The starting design was a 121-residue nanobody set against a DUF1659 domain-containing protein from Gemella, covering a helix, a strand and the loop between them.

Target sequence: MKILKKVLHLNYNEPKGEKRVVKSYNFEVAPTAEDTALKEVGEELKKLIAKNIEDIVTSTKESL

Starting nanobody: QVQLQESGGGLVQPGGSLRLSCAASGFTYDFYVMSWVRQAPGEGREWVSFIFEYGGSTYYADSVKGRFTIARDNVKNTLYLLMDSLKSDDTAVYYCAKIGRDRSGRLKTYWGQGTQVTVSS

The predicted pose of the binder on its target:
Amino acid sequence: MKILKKVLHLNYNEPKGEKRVVKSYNFEVAPTAEDTALKEVGEELKKLIAKNIEDIVTSTKESL
Amino acid sequence: QVQLQESGGGLVQPGGSLRLSCAASGFTYDFYVMSWVRQAPGEGREWVSFIFEYGGSTYYADSVKGRFTIARDNVKNTLYLLMDSLKSDDTAVYYCAKIGRDRSGRLKTYWGQGTQVTVSS
């Protein structure tokens, strides 16, 4: 199993009518980047972004 | 030590254009992001745009999307912000910032000194 692509997601909510909609900033990162480093980067970016970032997650695309 | 030096600010009329530069010196072992952040008088800092080292993903605040372009020259170790269709609301001190690891492996944000952009008729 090999990681082909990794994306860092910074999730926030916006109102849309009477609902909350989850939106994301999505950043492609090195497939070899460690999740702990990406968490730290996400926390630093959260300080800069005006949106209220509620969640910092990664997603991966892998070969089987 | 990492040092960031902004330049290219100035006085410009509404609708005008400017190009900001940020010359980086020193080396980080790994770096992840370079960004432009602005601060208008009496306000907090607002991120404007950033670019990821890997893959070159770029992102813009809604207030500048379509008008500003971030670009990086890795050979010159220089970050740019091309600003078009400037408005009075863009008046601010513009800071360059870099997120990367220092020699001890600790993640740090490095800040420049800022360059003033004033948009006024």
């Amino acid at each position: 199993m090999k990681i082909l692509k990794k994306v860092l997601h910074l999730n926030y909510n916006e109102p849309k009518g009477e609902k909350r909609v989850v939106k994301s900033y999505n950043f492609e990162v090195a497939p070899t980047a460690e999740d702990t480093a990406l968490k730290e980067v996400g926390e630093e970016l959260k300080k800069l972004i005006a949106k209220n970032i509620e969640d910092i997650v990664t997603s991966t695309k892998e070969s089987l | 030590q990492v040092q960031l030096q902004e330049s290219g600010g100035g006085l410009v009329q509404p609708g005008g254009s400017l190009r900001l530069s940020c010359a980086a010196s020193g080396f980080t072992y790994d770096f992840y992001v370079m960004s432009w952040v602005r601060q208008a008088p009496g306000e907090g800092r607002e991120w404007v745009s950033f670019i990821f080292e890997y893959g070159g993903s770029t992102y813009y605040a809604d207030s500048v999307k379509g008008r500003f372009t971030i670009a990086r020259d890795n050979v010159k170790n220089t970050l740019y912000l091309l600003m078009d269709s400037l408005k009075s609301d863009d008046t601010a001190v513009y800071y360059c910032a870099k997120i990367g690891r220092d020699r001890s492996g600790r993640l740090k944000t490095y800040w420049g000194q800022g360059t003033q952009v004033t948009v006024s008729s």

Residues are numbered sequentially along each chain, not by an antibody convention. All structures and all gains or losses in binding were computed, and none was checked by experiment.

In the binder's CDR2, Phe50, Phe52 and Tyr59 gathered around Phe27 of the target strand, while Tyr54 lay on the target loop from Val29 to Pro31. Along the target helix, Val41 met the binder's Tyr32 and Leu107, Glu44 met its Ile99 and Thr109, and Leu45 met its Val33, Phe50, Phe52 and Ile99. The nanobody framework also took part, with Val37, Trp47 and Trp111 surrounding target Leu48. Each variant was made from, and compared with, the best design so far, called the template.

Ile99Val, in CDR3, was predicted to boost binding. Isoleucine had reached target Glu44 and Leu45, whereas valine, one carbon smaller, kept only Glu44. Binder Leu107 now also rested against Glu44, although Tyr59 lost its hydrogen bond to the backbone of target Asn26. The smaller side chain may have let CDR3 settle more comfortably on the helix. This variant became the template.

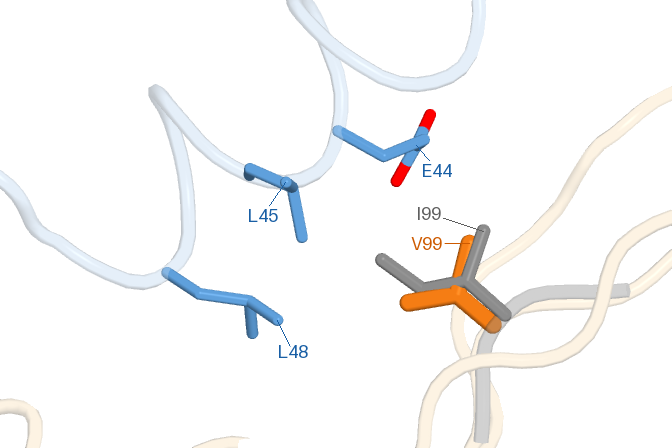
Ile99Val beside target Glu44, Leu45 and Leu48, with the old side chain in gray, the new one in orange and target residues in blue. The close-ups each come from a single predicted structure, whose polar contacts are dashed; some don't hold up in repeat predictions, and the text doesn't count them.

With Tyr29Ser/Val99Ile/Gly100Ala, the modelled interaction became much weaker. Restoring isoleucine recovered the contact with target Leu45 and removed the one between binder Leu107 and target Glu44, reversing the earlier trade. Binder positions 29 and 100 had no steady hold on the target before or after, so the contacts did not explain the size of the loss.

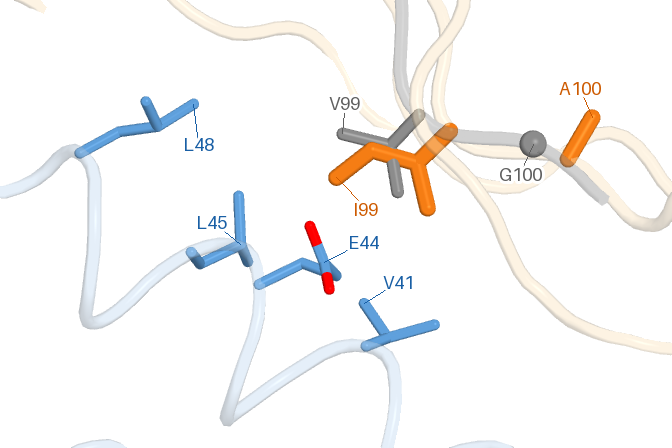
Val99Ile and Gly100Ala near target Val41, Glu44, Leu45 and Leu48.

Tyr59Ser/Ala97Met was predicted to diminish binding. In the template, Tyr59 lay against target Phe27 and hydrogen-bonded to the backbone of target Glu28. Serine kept the contact but lost the bond, presumably for lack of reach. Met97, in CDR3, only grazed target Leu45 and Leu48, and a salt bridge from binder Arg101 to target Glu40 disappeared. Either mutation could have been responsible.

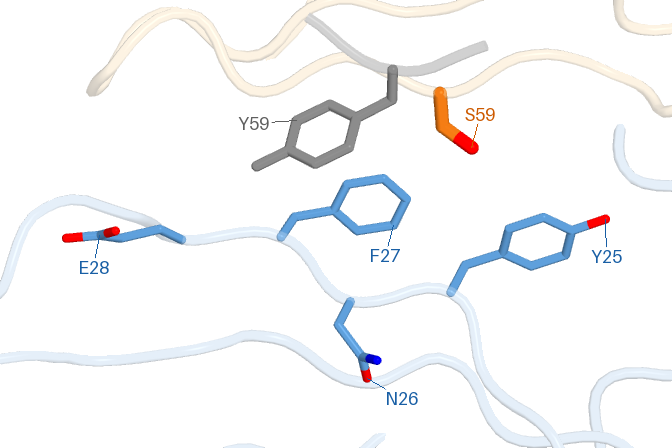
Tyr59Ser alongside target Tyr25, Asn26, Phe27 and Glu28.

Tyr59Trp/Arg101Val/Leu107His greatly weakened the modelled interaction. Tryptophan spread over target Tyr25, Phe27 and Ile49 but gave up the backbone hydrogen bond. In CDR3, Val101 could not form the salt bridge to target Glu40, and His107 kept target Glu44 while losing Glu40 and Val41. The nanobody also shifted, suggesting that a broader ring on the strand could not offset the combined disruption.

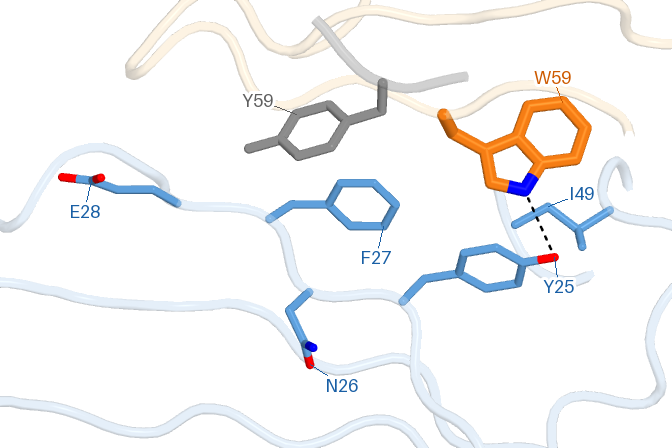
Tyr59Trp with target Tyr25 to Glu28 and Ile49.

The single mutation Thr109His lowered predicted binding. This CDR3 threonine had hydrogen-bonded to target Glu44, which histidine only brushed. The binder moved, and its Tyr59 lost the bond to the target backbone. A compact hydroxyl side chain therefore seemed to suit the helix carboxylate better than a bulkier imidazole ring.

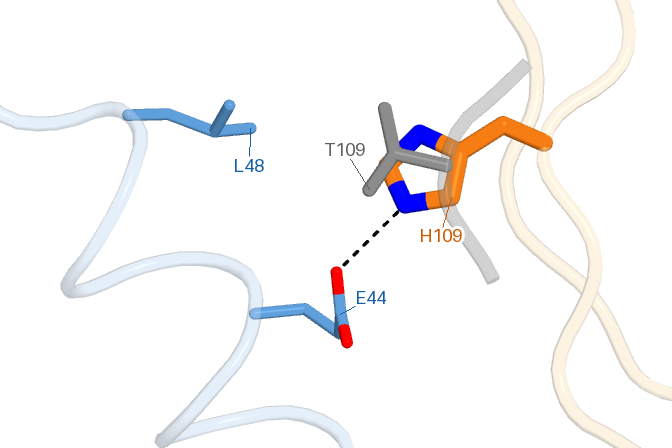
Thr109His next to target Glu44 and Leu48.

Ser35Ile/Tyr59Arg gave a weaker modelled interaction. In CDR1, isoleucine made proper contact with target Leu48, which serine had scarcely reached, but binder Phe50 lost its contact with that same leucine. Arg59 stayed against target Phe27 and bonded to the backbone at Asn26 instead of Glu28, while binder Leu107 parted from target Glu44. The new contacts may merely have displaced existing ones.

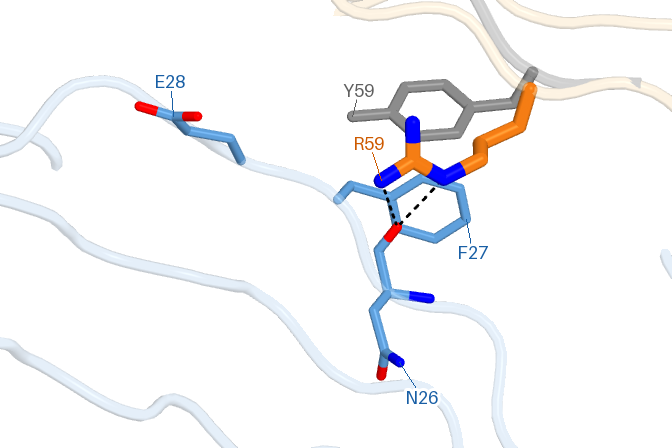
Tyr59Arg beside target Asn26, Phe27 and Glu28.

Phe50Arg was predicted to diminish binding severely. The phenylalanine had spanned the target's strand and helix, touching Phe27, Leu45, Leu48 and Ile49. With arginine, the nanobody could not be placed reliably, so no new contacts could be assigned. The likely cause was the cost of burying a charge among hydrophobic side chains that offered it no partner.

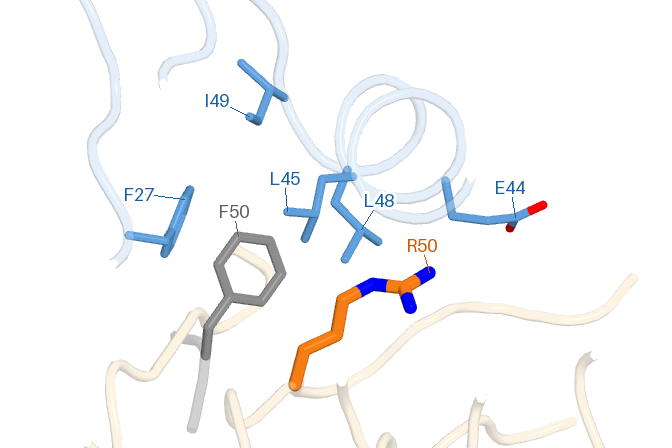
Phe50Arg with target Phe27, Glu44, Leu45, Leu48 and Ile49.

For Phe31Tyr/Val99Ile/Arg103Ser, the modelled interaction got weaker. Binder positions 31 and 103 made no lasting contact in either form. Ile99 touched more of the helix than valine had, reaching target Val41, Glu44 and Leu45, yet binder Arg101 lost its salt bridge and Leu107 again left target Glu44. This fitted the idea that extra bulk at position 99 disturbed the rest of CDR3.

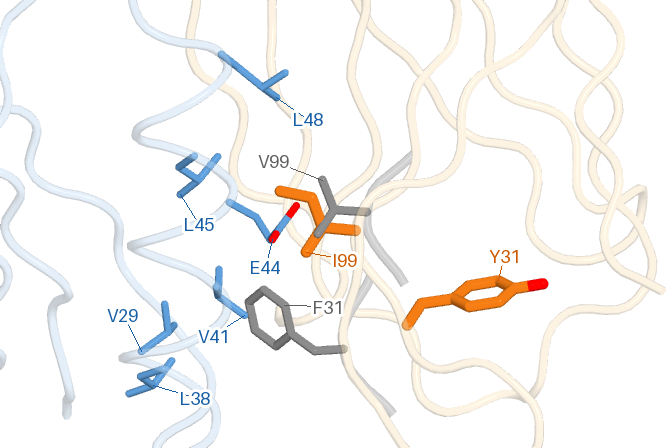
Val99Ile and Phe31Tyr with target Val29, Leu38, Val41, Glu44, Leu45 and Leu48.

Gly55Pro/Leu107Val made the modelled interaction stronger. Proline gave CDR2 a contact with target Glu28 that glycine had lacked, and may have stiffened the loop. Val107 kept target Glu40 and Val41, let go of Glu44 and added a backbone hydrogen bond with Glu40. Framework Val37 and Trp47 closed on target Leu48, with Trp47 forming a hydrogen bond between the two backbones, although binder Arg101 lost its bridge to target Glu40. Neither mutation could be credited alone, and both entered the template.

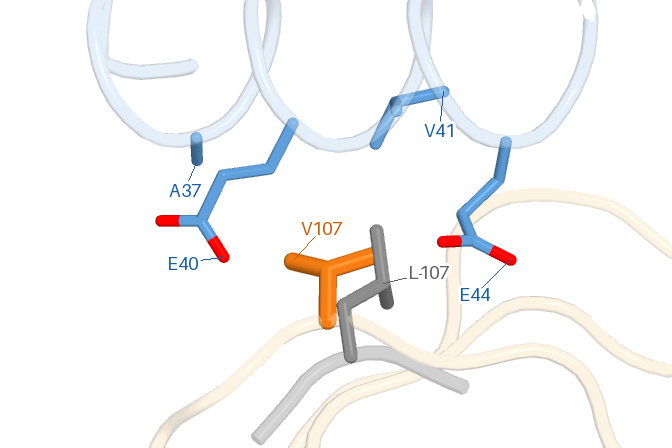
Leu107Val beside target Ala37, Glu40, Val41 and Glu44.

Ser57Asp/Arg106His left predicted binding about the same. Serine had been at the edge of contact with target Glu28, and aspartate put a like charge near it. In CDR3, histidine only skimmed target Glu40, as arginine had. Any repulsion was perhaps softened by surrounding water. The template was kept.

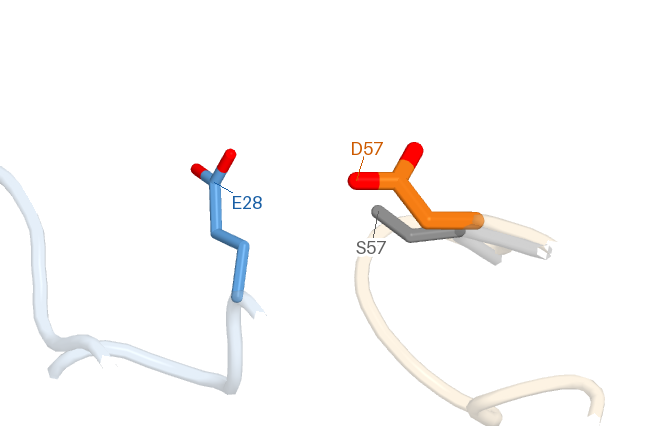
Ser57Asp near target Glu28.

Ser57Asn produced no clear change in the modelled interaction. Asparagine turned the marginal contact with target Glu28 into a hydrogen bond. Such a bond may bring little when both partners could bond to water instead, and the mutation was not carried forward.

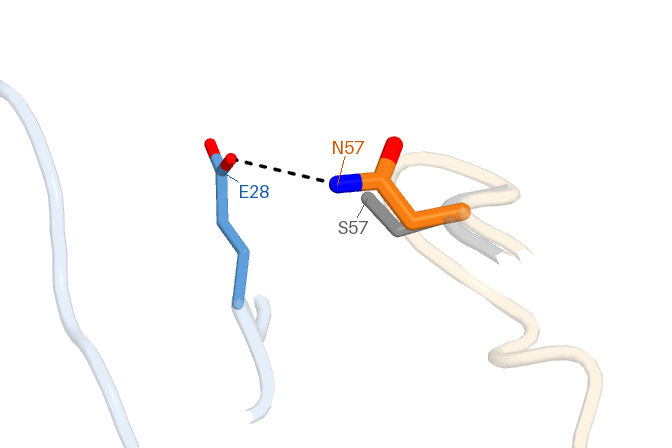
Ser57Asn near target Glu28.

Gly100Ser/Val107Leu was predicted to diminish binding. Serine, like glycine, found no steady partner on the target. Leucine still touched target Glu40 and Val41 but lacked valine's backbone hydrogen bond, and framework Val37 and Trp47 lost their hold on target Leu48. These were the contacts that had arrived with Val107, which suggested that the shorter residue allowed closer seating, though Ser100 may have contributed to their loss.

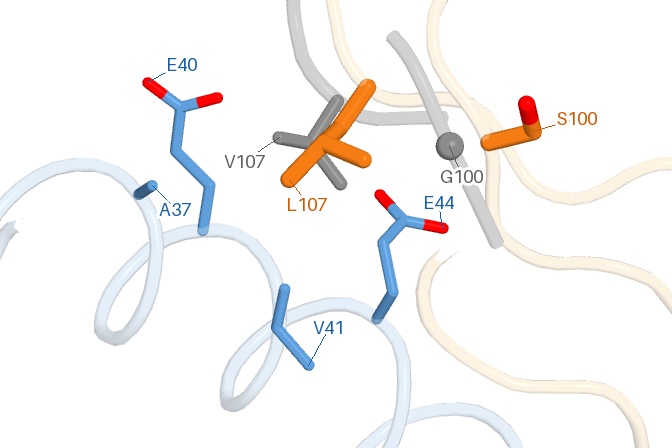
Val107Leu and Gly100Ser with target Ala37, Glu40, Val41 and Glu44.

With Tyr54Arg/Tyr59Phe/Gly105Leu, the modelled interaction weakened. Arg54 formed a main-chain hydrogen bond with target Ala30 but lost the tyrosine's contact with Pro31. Phe59 stayed on target Phe27 but had no hydroxyl to offer the Glu28 backbone. In CDR3, Leu105 lacked even glycine's faint contact with target Glu40, and binder Trp47 lost its backbone bond to target Leu48. Removing either tyrosine could plausibly have mattered.

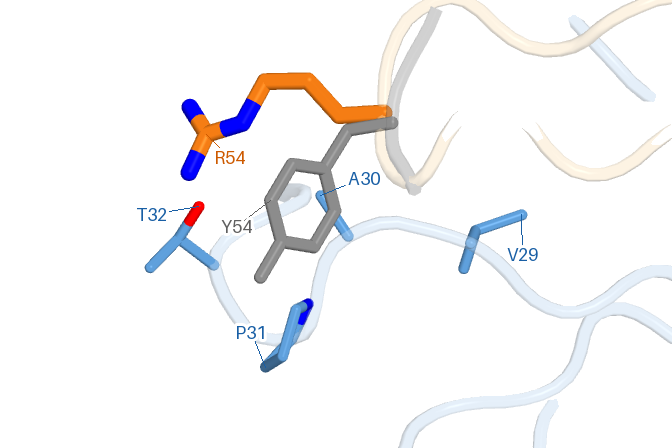
Tyr54Arg beside target Val29, Ala30, Pro31 and Thr32.

Phe31Tyr/Glu53Asp/Ser57Lys was predicted to boost binding. Binder positions 31 and 53 had no steady target contact before or after, whereas Lys57 lay along target Glu28 and formed a salt bridge with it. Since the variants bearing aspartate or asparagine there had changed little, a long, positively charged side chain was the most plausible explanation, although lysine was not tested alone. All three mutations joined the template.

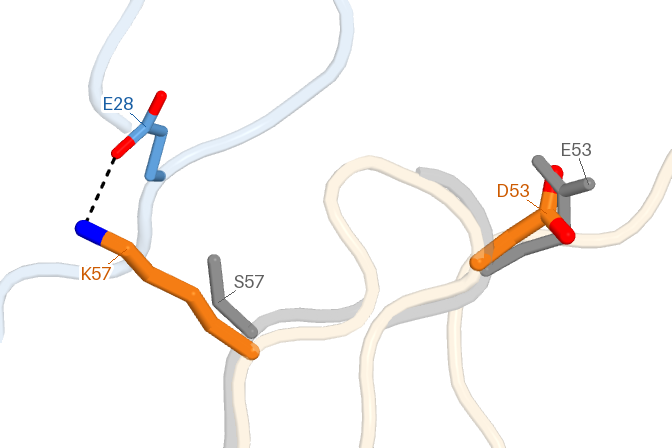
Ser57Lys and Glu53Asp with target Glu28.

Phe50Trp/Lys57Asn/Tyr59Asn made the modelled interaction far weaker. Trp50 kept target Phe27 and Leu45 but exchanged Leu48 for Ile49. The asparagines gave up the salt bridge and the backbone hydrogen bond to target Glu28. Framework Val37 and Trp47 also came away from target Leu48, possibly displaced by the larger ring, and a new backbone hydrogen bond between binder Thr109 and target Glu44 did not compensate.

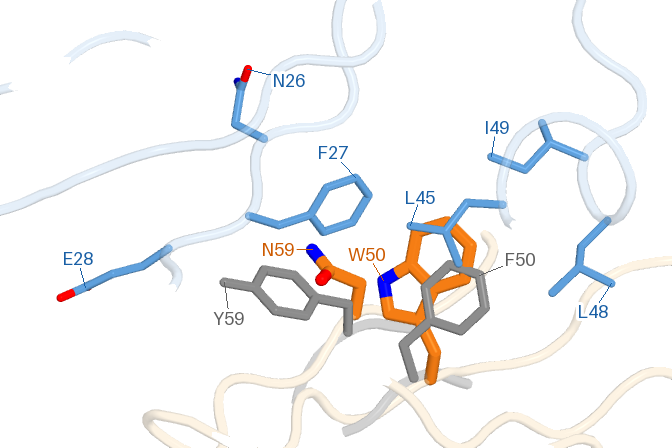
Phe50Trp and Tyr59Asn with target Asn26 to Glu28, Leu45, Leu48 and Ile49.

Tyr32Ala/Tyr59Met sharply diminished predicted binding. In CDR1, Tyr32 had covered Ala37 and Val41 of the target helix, and alanine held neither. Met59 touched target Tyr25 and Phe27 but could not reproduce the tyrosine's hydrogen bond. Although binder Tyr31 picked up target Ala33 and Ala37, the framework loosened around target Leu48. Damage on both the helix and strand sides probably added up.

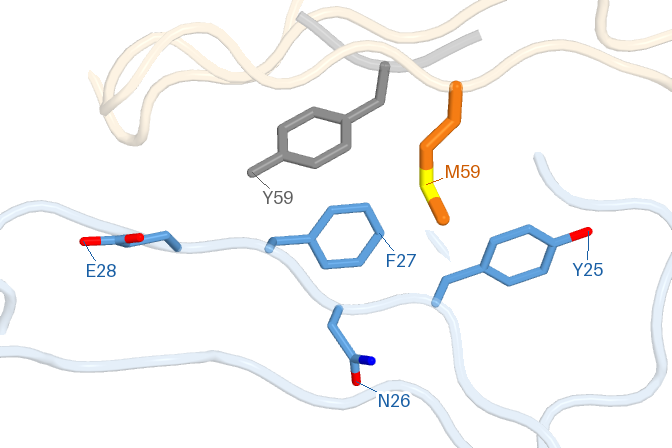
Tyr59Met alongside target Tyr25, Asn26, Phe27 and Glu28.

For Tyr59Ile/Val99Asp, the modelled interaction was much weaker. Isoleucine, like methionine, reached target Tyr25 and Phe27 without bonding to the backbone. Valine had rested against target Glu44, whereas aspartate made only glancing contact with Val41, Glu44 and Leu45. A carboxylate probably fitted poorly between hydrophobic residues and another acid. Binder Lys57 also lost its salt bridge to target Glu28.

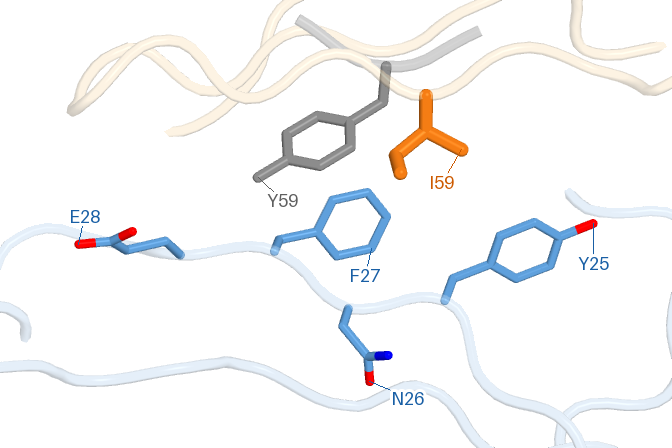
Tyr59Ile alongside target Tyr25, Asn26, Phe27 and Glu28.

Phe52Trp/Arg106Lys was predicted to diminish binding. Tryptophan retained target Phe27 and Val29 and added Leu8, Val41 and Leu45, while Lys106 remained as marginal to target Glu40 as arginine had been. The contacts did not explain the result, although the larger ring may have crowded the hydrophobic center of the interface.

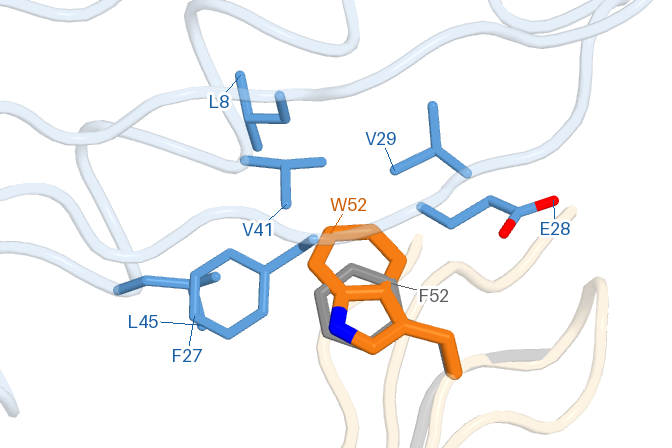
Phe52Trp with target Leu8, Phe27, Glu28, Val29, Val41 and Leu45.

Tyr29Ser alone left the modelled interaction essentially unchanged and was not adopted. Neither residue at this CDR1 position engaged the target steadily. Although the template had since changed, this suggested that the large loss with Tyr29Ser/Val99Ile/Gly100Ala had come mainly from its CDR3 mutations.

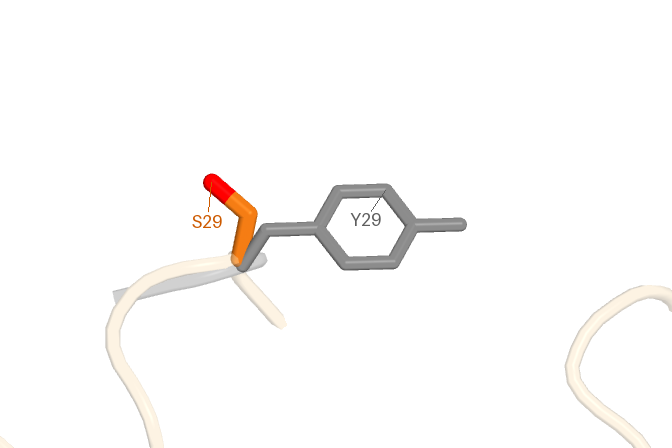
Tyr29Ser, with no target residue close enough to be drawn.

The best design overall was Phe31Tyr/Glu53Asp/Gly55Pro/Ser57Lys/Ile99Val/Leu107Val. Its interface was modelled with confidence, and its predicted binding was much stronger than that of the starting nanobody.

Final nanobody: QVQLQESGGGLVQPGGSLRLSCAASGFTYDYYVMSWVRQAPGEGREWVSFIFDYPGKTYYADSVKGRFTIARDNVKNTLYLLMDSLKSDDTAVYYCAKVGRDRSGRVKTYWGQGTQVTVSS

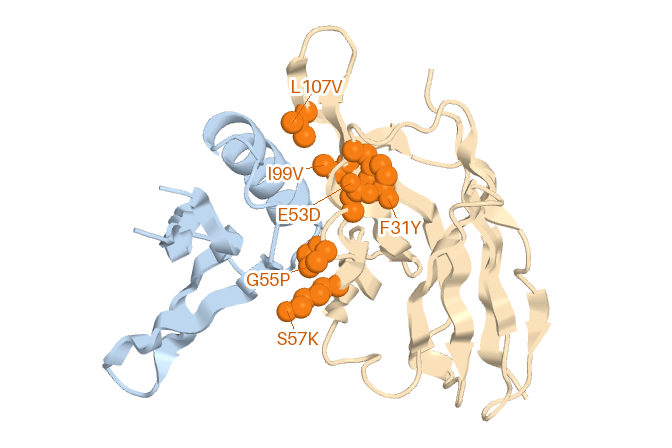
The whole final complex, with the target in pale blue, the binder in pale orange and the side chains that differ from the start as orange spheres.

Against this target, the predictions favored a hydrophobic center of closely matched size. Binder Phe50 and Phe52 together covered target Phe27, Val29, Leu45 and Leu48, while framework Val37, Trp47 and Trp111 enclosed Leu48. Aromatic rings flanked this center, with binder Tyr32 on the target helix and Tyr54 on the target loop. Where CDR3 met the helix, valine was preferred at position 99 and, less certainly, at 107.

Around the center, the predictions favored well-placed polar groups: binder Thr109 for target Glu44, probably a lysine at binder position 57 for the charge of target Glu28, and binder Tyr59, whose ring met target Phe27 while it also bonded to the strand backbone. Every variant that replaced Tyr59 had weaker predicted binding, though each carried other mutations too. The changes to avoid were a charge at binder position 50 and histidine at 109 and, on the evidence of combined mutations, an acid at 99, tryptophan at 50 or 52, and loss of the ring at 32. A larger side chain that touched more of the target was repeatedly part of a variant with weaker predicted binding, so the fit of the whole interface appeared to matter more than the reach of any one residue.